# Editing an antibody against a TraR/DksA family regulator

The surface we are looking at is built from helices, with glutamates and lysines scattered among leucines, isoleucines and alanines. It belongs to a TraR/DksA family transcriptional regulator from an unclassified member of the Parcubacteria group.

Here is the target: MITIEQKKELKSKLEQELIALEKELDSFTKEIQTTPGGHESYVENSEEISQEDQAQVSEEYGRRKALEAVLEKRLEEIQTAIAGINSKKYGLCSRCSTPIPIERLLINPAAATCIQCAK

And here is our starting antibody Fv: VH: QVQLVQSGGEVKKPGASVKVSCKASGYDDDYYRLSWVRQAPGQGLEWMGWIFIFHGFTNYEQKFQGRVTMTTDTSTGTAYMELRSLTSDDTAVYYCARQTVGRTKGGFSKNLDVWGQGTTVTVSS VL: DIQLTQSPDSLAVSLGERATINCKSSQSLLRISLKKNLLAWYQQKPGQPPKLLIYWASTRASGVPDRFSGSGSGTDFTLTISSLQAEDVAVYYCQQAFRSHSTFGGGTKVDIK

Predicted structure:
């Protein structure tokens, strides 16, 4: 059972992670949209740089987009936990309905499954 | 029904400070951000910053960094915005507005879904 | 920073006719993971605080009449009032909800012709 003090701590962790993700995503998304390796710029530059340089730019763009997707997915997980933290079901495994250990929630307040169901 | 109630209008002299209050009623949840937005006479909306109500984390617009302080009093459920070193350019209506957090209507913490009535601050000699 | 440019600055429309307001962003407002454009529209009637009309570019907020609709994607967005009513006389603002540091468009004043 999650105590009042534990829930207060979990809320603080969610707020802090939300703020950090927003800042990281803002900076990262701005870089993607304004860099020479951005989607539009990369496609239009093919004739002006070597084939080896074109491959490096394309690979770097792909890595940046993949990282953006990971950050956005984590943001969604945090926002889902925020929406549900006051629910009676918060802290219950979504697969087996057993309580998620508080140690796991303190590390990851957005955890939706117990350790066994996460495997 | 959720409402934001702000303190009354104020008249200030240049160089003074103003502290505007904003209190939520109808809420039973302290898990949101509150943005402050001002509007000079005949002008558009200008975002000043936000405060995360429960723990008091803030994010200020660069223009106001160093002059603005946003705080909360969790015992009363009241948020405050203090603006220092006032000039006539600070004459405006000051609004508090709730920013949604979580994945409800609006999705992200930047939509301003509930607004206070506004507080008129007049800075004159 | 993301700049939002609204057009026109003002317009006058006959009762029952269509009003169209544009907002152009200096950068894309598409959040890839949500497949949503993080743009909001607000209405401010004379003497009142702003009121949220539209979020995610096209989703009406609760209690907003069907005559208000939002459209667009990426950098170009439109607010349409399909049949202007007397109570729709207001200034309309777009807002980007994409960055932590929020910005508003300059506003579009809508009057009855």

All the structures and outcomes you will meet are computed, and none is measured. Binder residues carry the prefix VH or VL, numbered sequentially along each chain. Each round edits the parent, meaning the best design so far.

## Round 1: VH R33P

We begin in CDR-H1, turning arginine into proline. The model cannot place the starting antibody reliably, so we don't know what the arginine touches. The edit is expected to hurt, and we drop it. Placement stays uncertain, though losing a charge or constraining the backbone could be the cost.

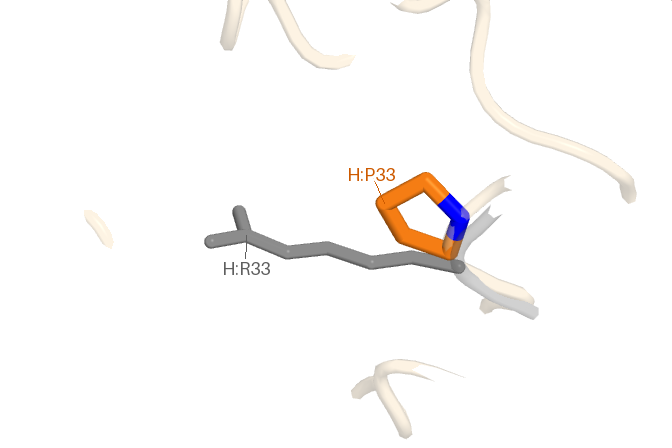
VH R33P, with the old binder laid onto the new pose, the old side chain gray and the new orange; target residues, blue in these close-ups, are too distant to draw. Each close-up shows one of several predicted models, with close polar atoms joined by dashes; some don't hold up in repeat predictions, and the text doesn't count them.

## Round 2: VH F54K

In CDR-H2, a phenylalanine with no known partners becomes lysine. This is predicted to diminish binding. We have traded a ring for a flexible positive charge, but have no dependable structure to explain the result.

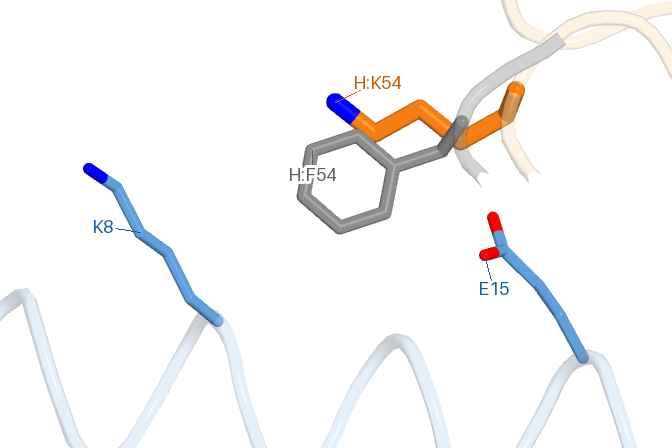
VH F54K with target K8 and E15.

## Round 3: VH F52Y

Nearby in CDR-H2, another phenylalanine with unknown contacts gains a hydroxyl. The variant is expected to be a weaker binder. Its docking is unresolved too, so we can only guess that added polarity is unwelcome.

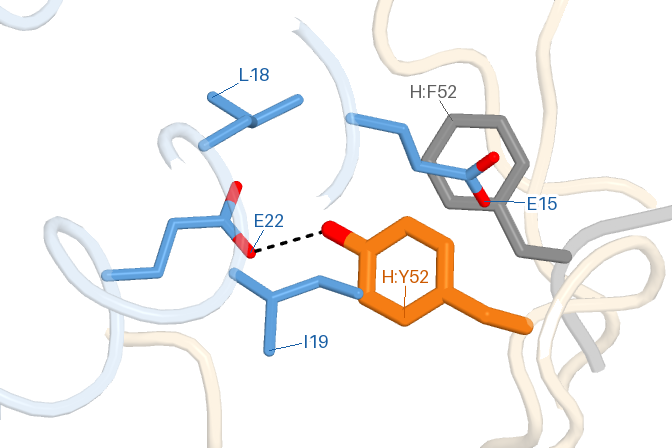
VH F52Y with target E15, L18, I19 and E22.

## Round 4: VH F52H

What about histidine for that same phenylalanine? By the model, this antibody is less likely to bind. We still have no trustworthy contacts, but both substitutions suggest a preference for a nonpolar ring.

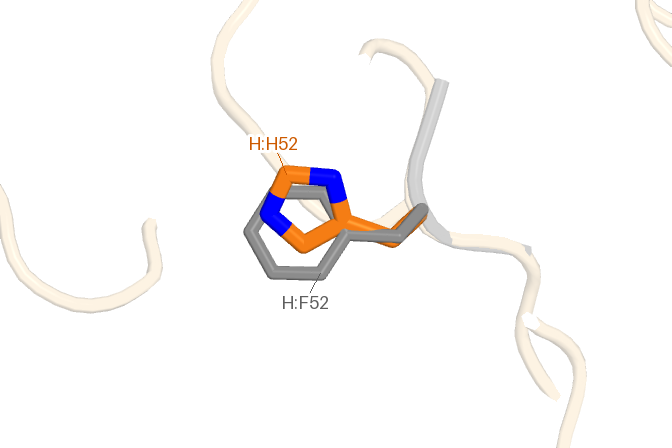
VH F52H, with the old binder laid onto the new pose and no target residue near enough to draw.

## Round 5: VH G102F

In CDR-H3, phenylalanine replaces a glycine whose surroundings are uncertain. The edit is predicted to be damaging, so the starting design remains the parent. No convincing complex emerges to tell us why.

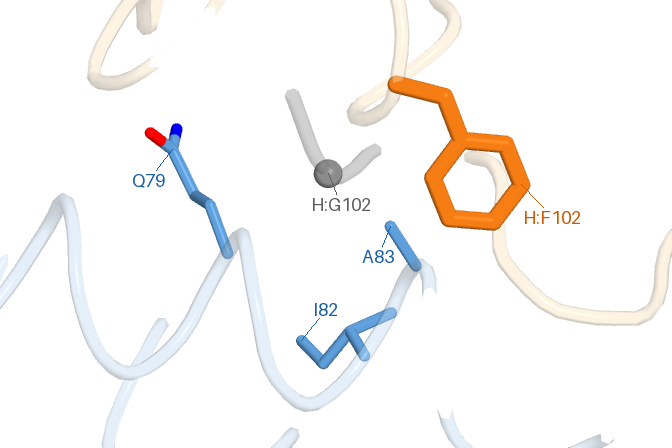
VH G102F with target Q79, I82 and A83.

## Round 6: VL S33Y

We cross to CDR-L1, where a serine, again without assignable contacts, becomes tyrosine. This is predicted to boost binding greatly, and we have a new parent.

Now the antibody settles into a definite position. VL Y33 rests against target A69, E72 and K73, and its backbone hydrogen-bonds to E72. Glutamate and lysine have hydrocarbon stems beneath their charged tips, and a broad ring plausibly anchors the loop by covering them as serine cannot.

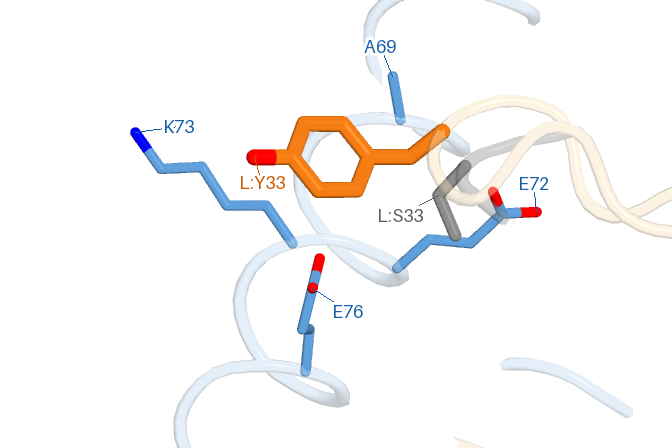
VL S33Y with target A69, E72, K73 and E76.

## Round 7: VL F98L

In CDR-L3, a phenylalanine lying against target T29 becomes leucine. The model expects a weaker binder, so phenylalanine stays.

Leucine finds no lasting contact. VL D1, Q27 and R99 pick up interactions, but VL I32 leaves target K65 and E68, and VH V101 leaves target I82. The ring may therefore help set how the whole antibody sits.

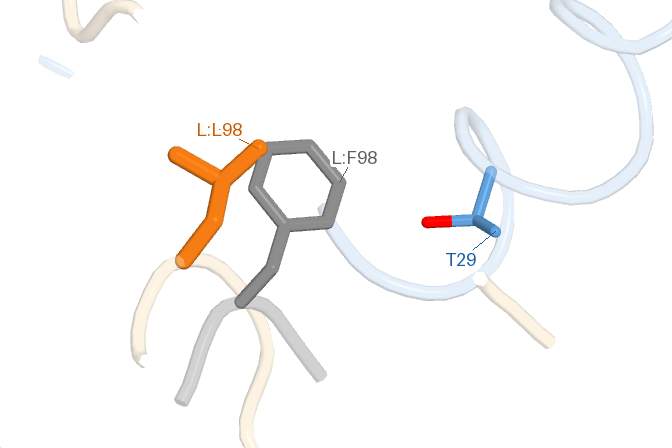
VL F98L with target T29.

## Round 8: VL S28R

Back in CDR-L1, arginine replaces a serine that only grazes target Q33. The edit is expected to help, and we carry it forward.

VL R28 hydrogen-bonds through its backbone to target Q33 and forms a salt bridge with target E68. Meanwhile, VL Y33 trades target A69 for E76. A long, positive side chain suits this acidic neighbourhood, though the gain could also come from the loop resettling.

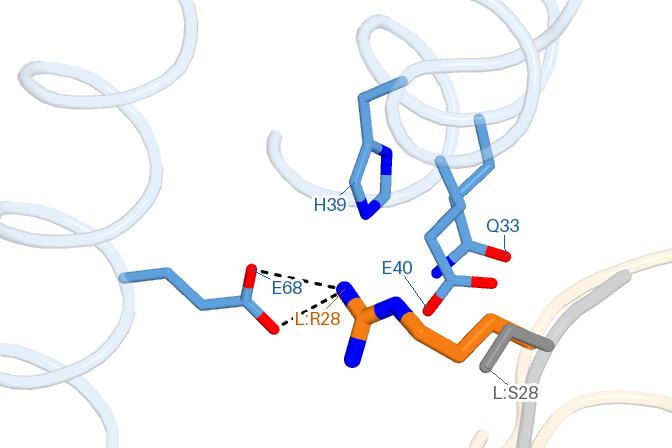
VL S28R with target Q33, H39, E40 and E68.

## Round 9: VH D29E

A CDR-H1 aspartate with no consistent target partner lengthens to glutamate. Predicted binding is about the same, and we keep the parent.

The glutamate just brushes target N86. VH Y31 gains a hydrogen bond to target E15, while VL R28 loses its salt bridge. The edited position probably lies too near the rim for length to matter.

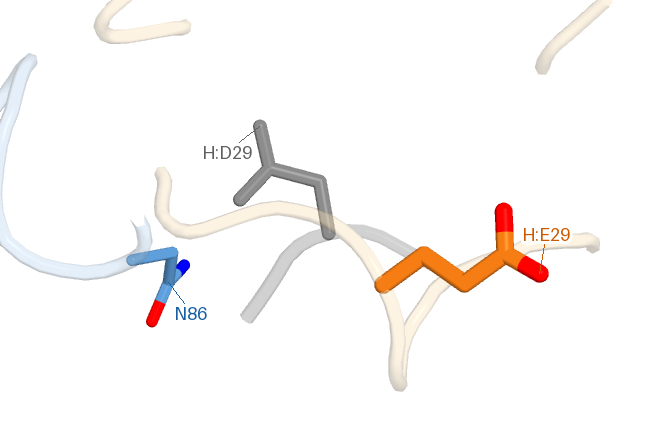
VH D29E with target N86.

## Round 10: VH F108L

This CDR-H3 phenylalanine meets target Q79 through both packing and a backbone hydrogen bond. Leucine in its place is predicted to be tolerated, with no gain to carry forward. The packing survives without the hydrogen bond, suggesting that a smaller hydrophobic group suffices.

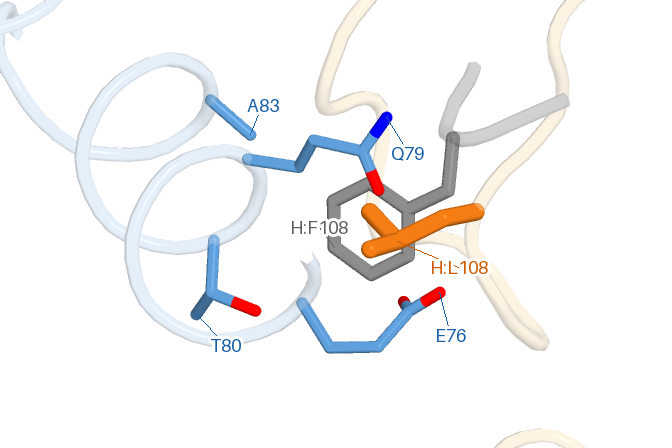
VH F108L with target E76, Q79, T80 and A83.

## Round 11: VL F98M

We return to the phenylalanine on target T29 and try methionine. This edit is expected to hurt.

Methionine only skims target E68. VL R31 loses its salt bridge to target E72, although VH V101 gains contact with target L18. Neither leucine nor methionine holds T29, so the flat ring seems to supply something that hydrophobicity alone does not.

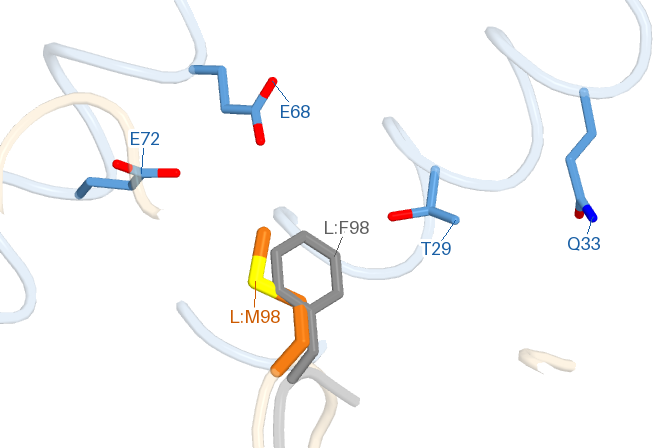
VL F98M with target T29, Q33, E68 and E72.

## Round 12: VH G102H

The CDR-H3 glycine, now in faint contact with target A83, becomes histidine. The prediction hardly moves, and the parent stands.

Histidine has no stable partner, so its bulk apparently buys nothing. VH Y31 slips off target I85 and VL R28 loses its hydrogen bond to target Q33, without evident cost.

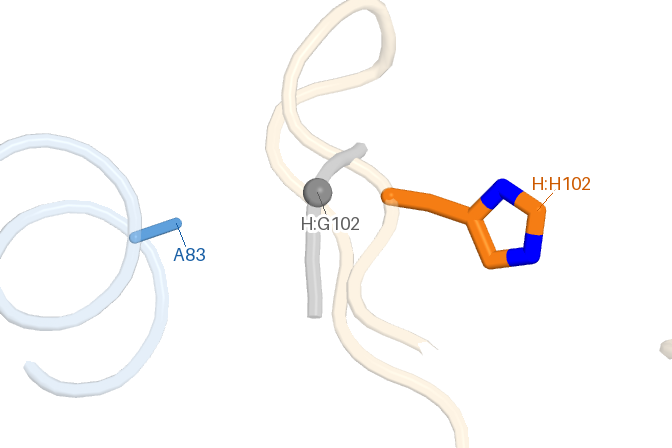
VH G102H with target A83.

## Round 13: VH F57H

In CDR-H2, histidine replaces a phenylalanine covering target E15, Q16 and I19. By the model, the variant is about as likely to bind, and it is not adopted.

Histidine covers the same residues and hydrogen-bonds to E15, while VH H55 loses its bond to the backbone of target K8. Either ring seems to suit this partly polar patch.

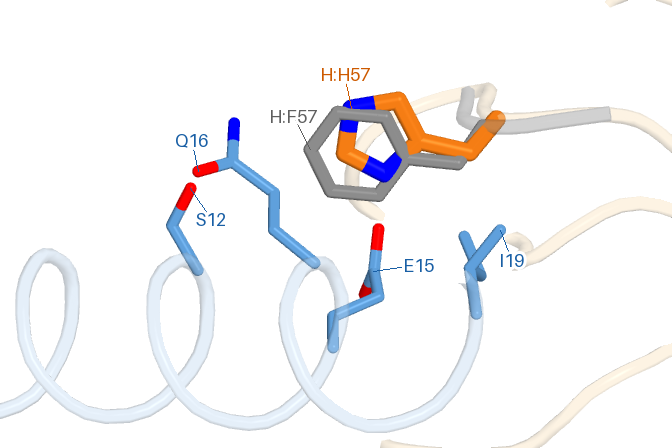
VH F57H with target S12, E15, Q16 and I19.

## Round 14: VL Y33G

The CDR-L1 tyrosine lies across target E72, K73 and E76, with its backbone bonded to E72. We change it to glycine. This is predicted to diminish binding sharply.

The backbone bond survives, but the packing disappears. The VL R28 salt bridge goes too, and a new bond from VH Y31 to the backbone of target K11 does not compensate. Together with the original serine, glycine points to the ring as the anchor.

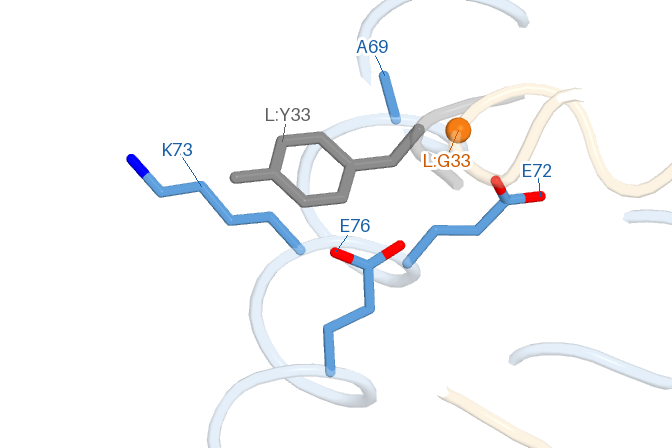
VL Y33G with target A69, E72, K73 and E76.

## Round 15: VH H55S

This CDR-H2 histidine touches target K11, S12 and E15, and hydrogen-bonds to E15 and the backbone of target K8. We shrink it to serine. The edit is predicted to be advantageous, and the variant becomes the parent.

Serine keeps only the bond to E15, and VH Y31 now bonds to that glutamate too, leaving target K11. VL L34 gains contact with target E76, while VL R28 and R31 lose their salt bridges. A small hydroxyl side chain may allow better hydrogen bonding around E15, but with so much lost, the contacts explain the gain only partly.

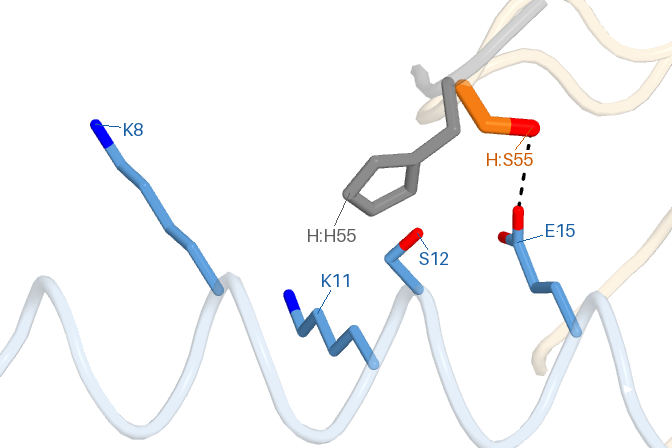
VH H55S with target K8, K11, S12 and E15.

## Round 16: VL R31H

In CDR-L1, an arginine leaning on target E72 becomes histidine. The result is expected to be a far weaker binder, so arginine stays.

Histidine hydrogen-bonds to E72, but the backbones of VL I32 and Y33 both let go of that glutamate, and VL I32 leaves target K65. New contacts from VH F52 and VL R99 do not make up for it. Arginine probably helps hold the loop where its backbone can grip E72.

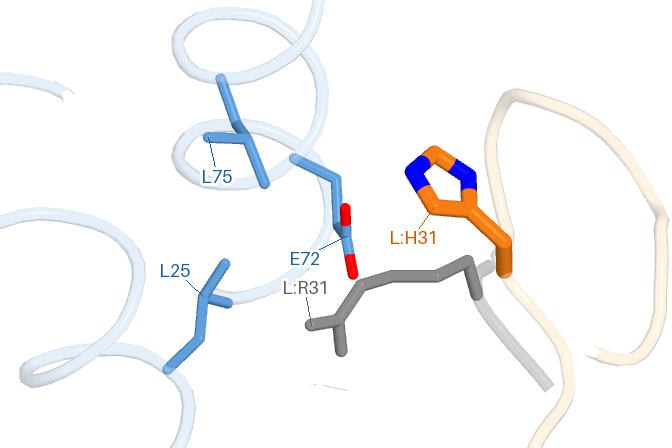
VL R31H with target L25, E72 and L75.

## Round 17: VL Y33H

Now histidine replaces the tyrosine spanning target E72, K73 and E76. The change is predicted to be tolerated, with binding about level, and we retain the parent.

Histidine keeps the backbone bond to E72 and the packing against K73 and E76. It gives up packing against E72 but adds a hydrogen bond to E76. A smaller, polar ring can apparently do the job.

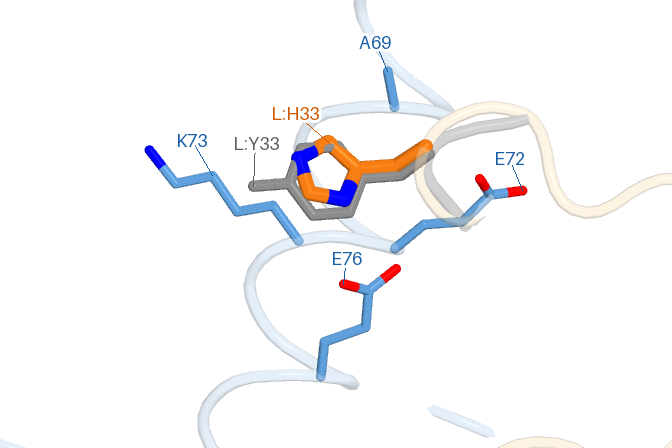
VL Y33H with target A69, E72, K73 and E76.

## VL S33Y, VL S28R and VH H55S together

The best design carries these three edits. It is expected to be a much stronger binder than the start, though confidence in its modelled interface is moderate.

Here is its sequence: VH: QVQLVQSGGEVKKPGASVKVSCKASGYDDDYYRLSWVRQAPGQGLEWMGWIFIFSGFTNYEQKFQGRVTMTTDTSTGTAYMELRSLTSDDTAVYYCARQTVGRTKGGFSKNLDVWGQGTTVTVSS VL: DIQLTQSPDSLAVSLGERATINCKSSQRLLRIYLKKNLLAWYQQKPGQPPKLLIYWASTRASGVPDRFSGSGSGTDFTLTISSLQAEDVAVYYCQQAFRSHSTFGGGTKVDIK

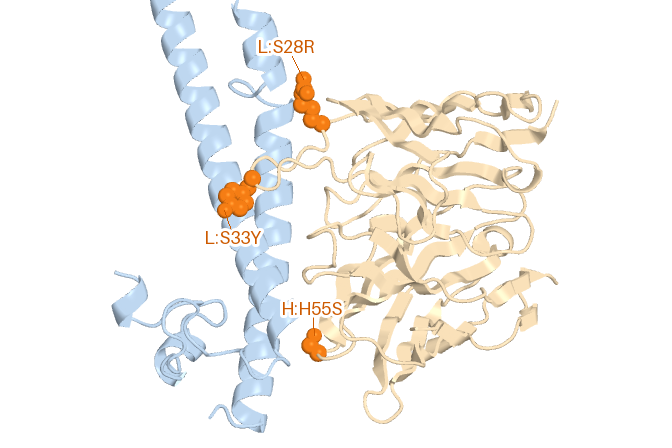
The whole final complex, with the target pale blue, the binder pale orange and the side chains that differ from the start as orange spheres.

So what does this target want? Above all, the predictions favor a CDR-L1 backbone bonded to target E72, with arginine at VL 31 and a ring, tyrosine or histidine, at VL 33. They also favor arginine at VL 28 near target Q33, and phenylalanine at VL 98 against target T29.

In VH, they favor serine over histidine at 55, bonding to target E15, amid phenylalanines at 52 and 54 and either tested ring at 57. VH R33 and K110 pair with target E22 in the final model, although the lysine's contribution is untested. VH 108 accepts phenylalanine or leucine, and VH 29 either acidic residue.

The predictions argue against serine or glycine at VL 33, histidine at VL 31, and leucine or methionine at VL 98. Proline at VH 33, more polar residues at VH 52 and 54, and phenylalanine at VH 102 are also disfavored, but that evidence comes from an antibody the model cannot reliably place, so hold it more loosely.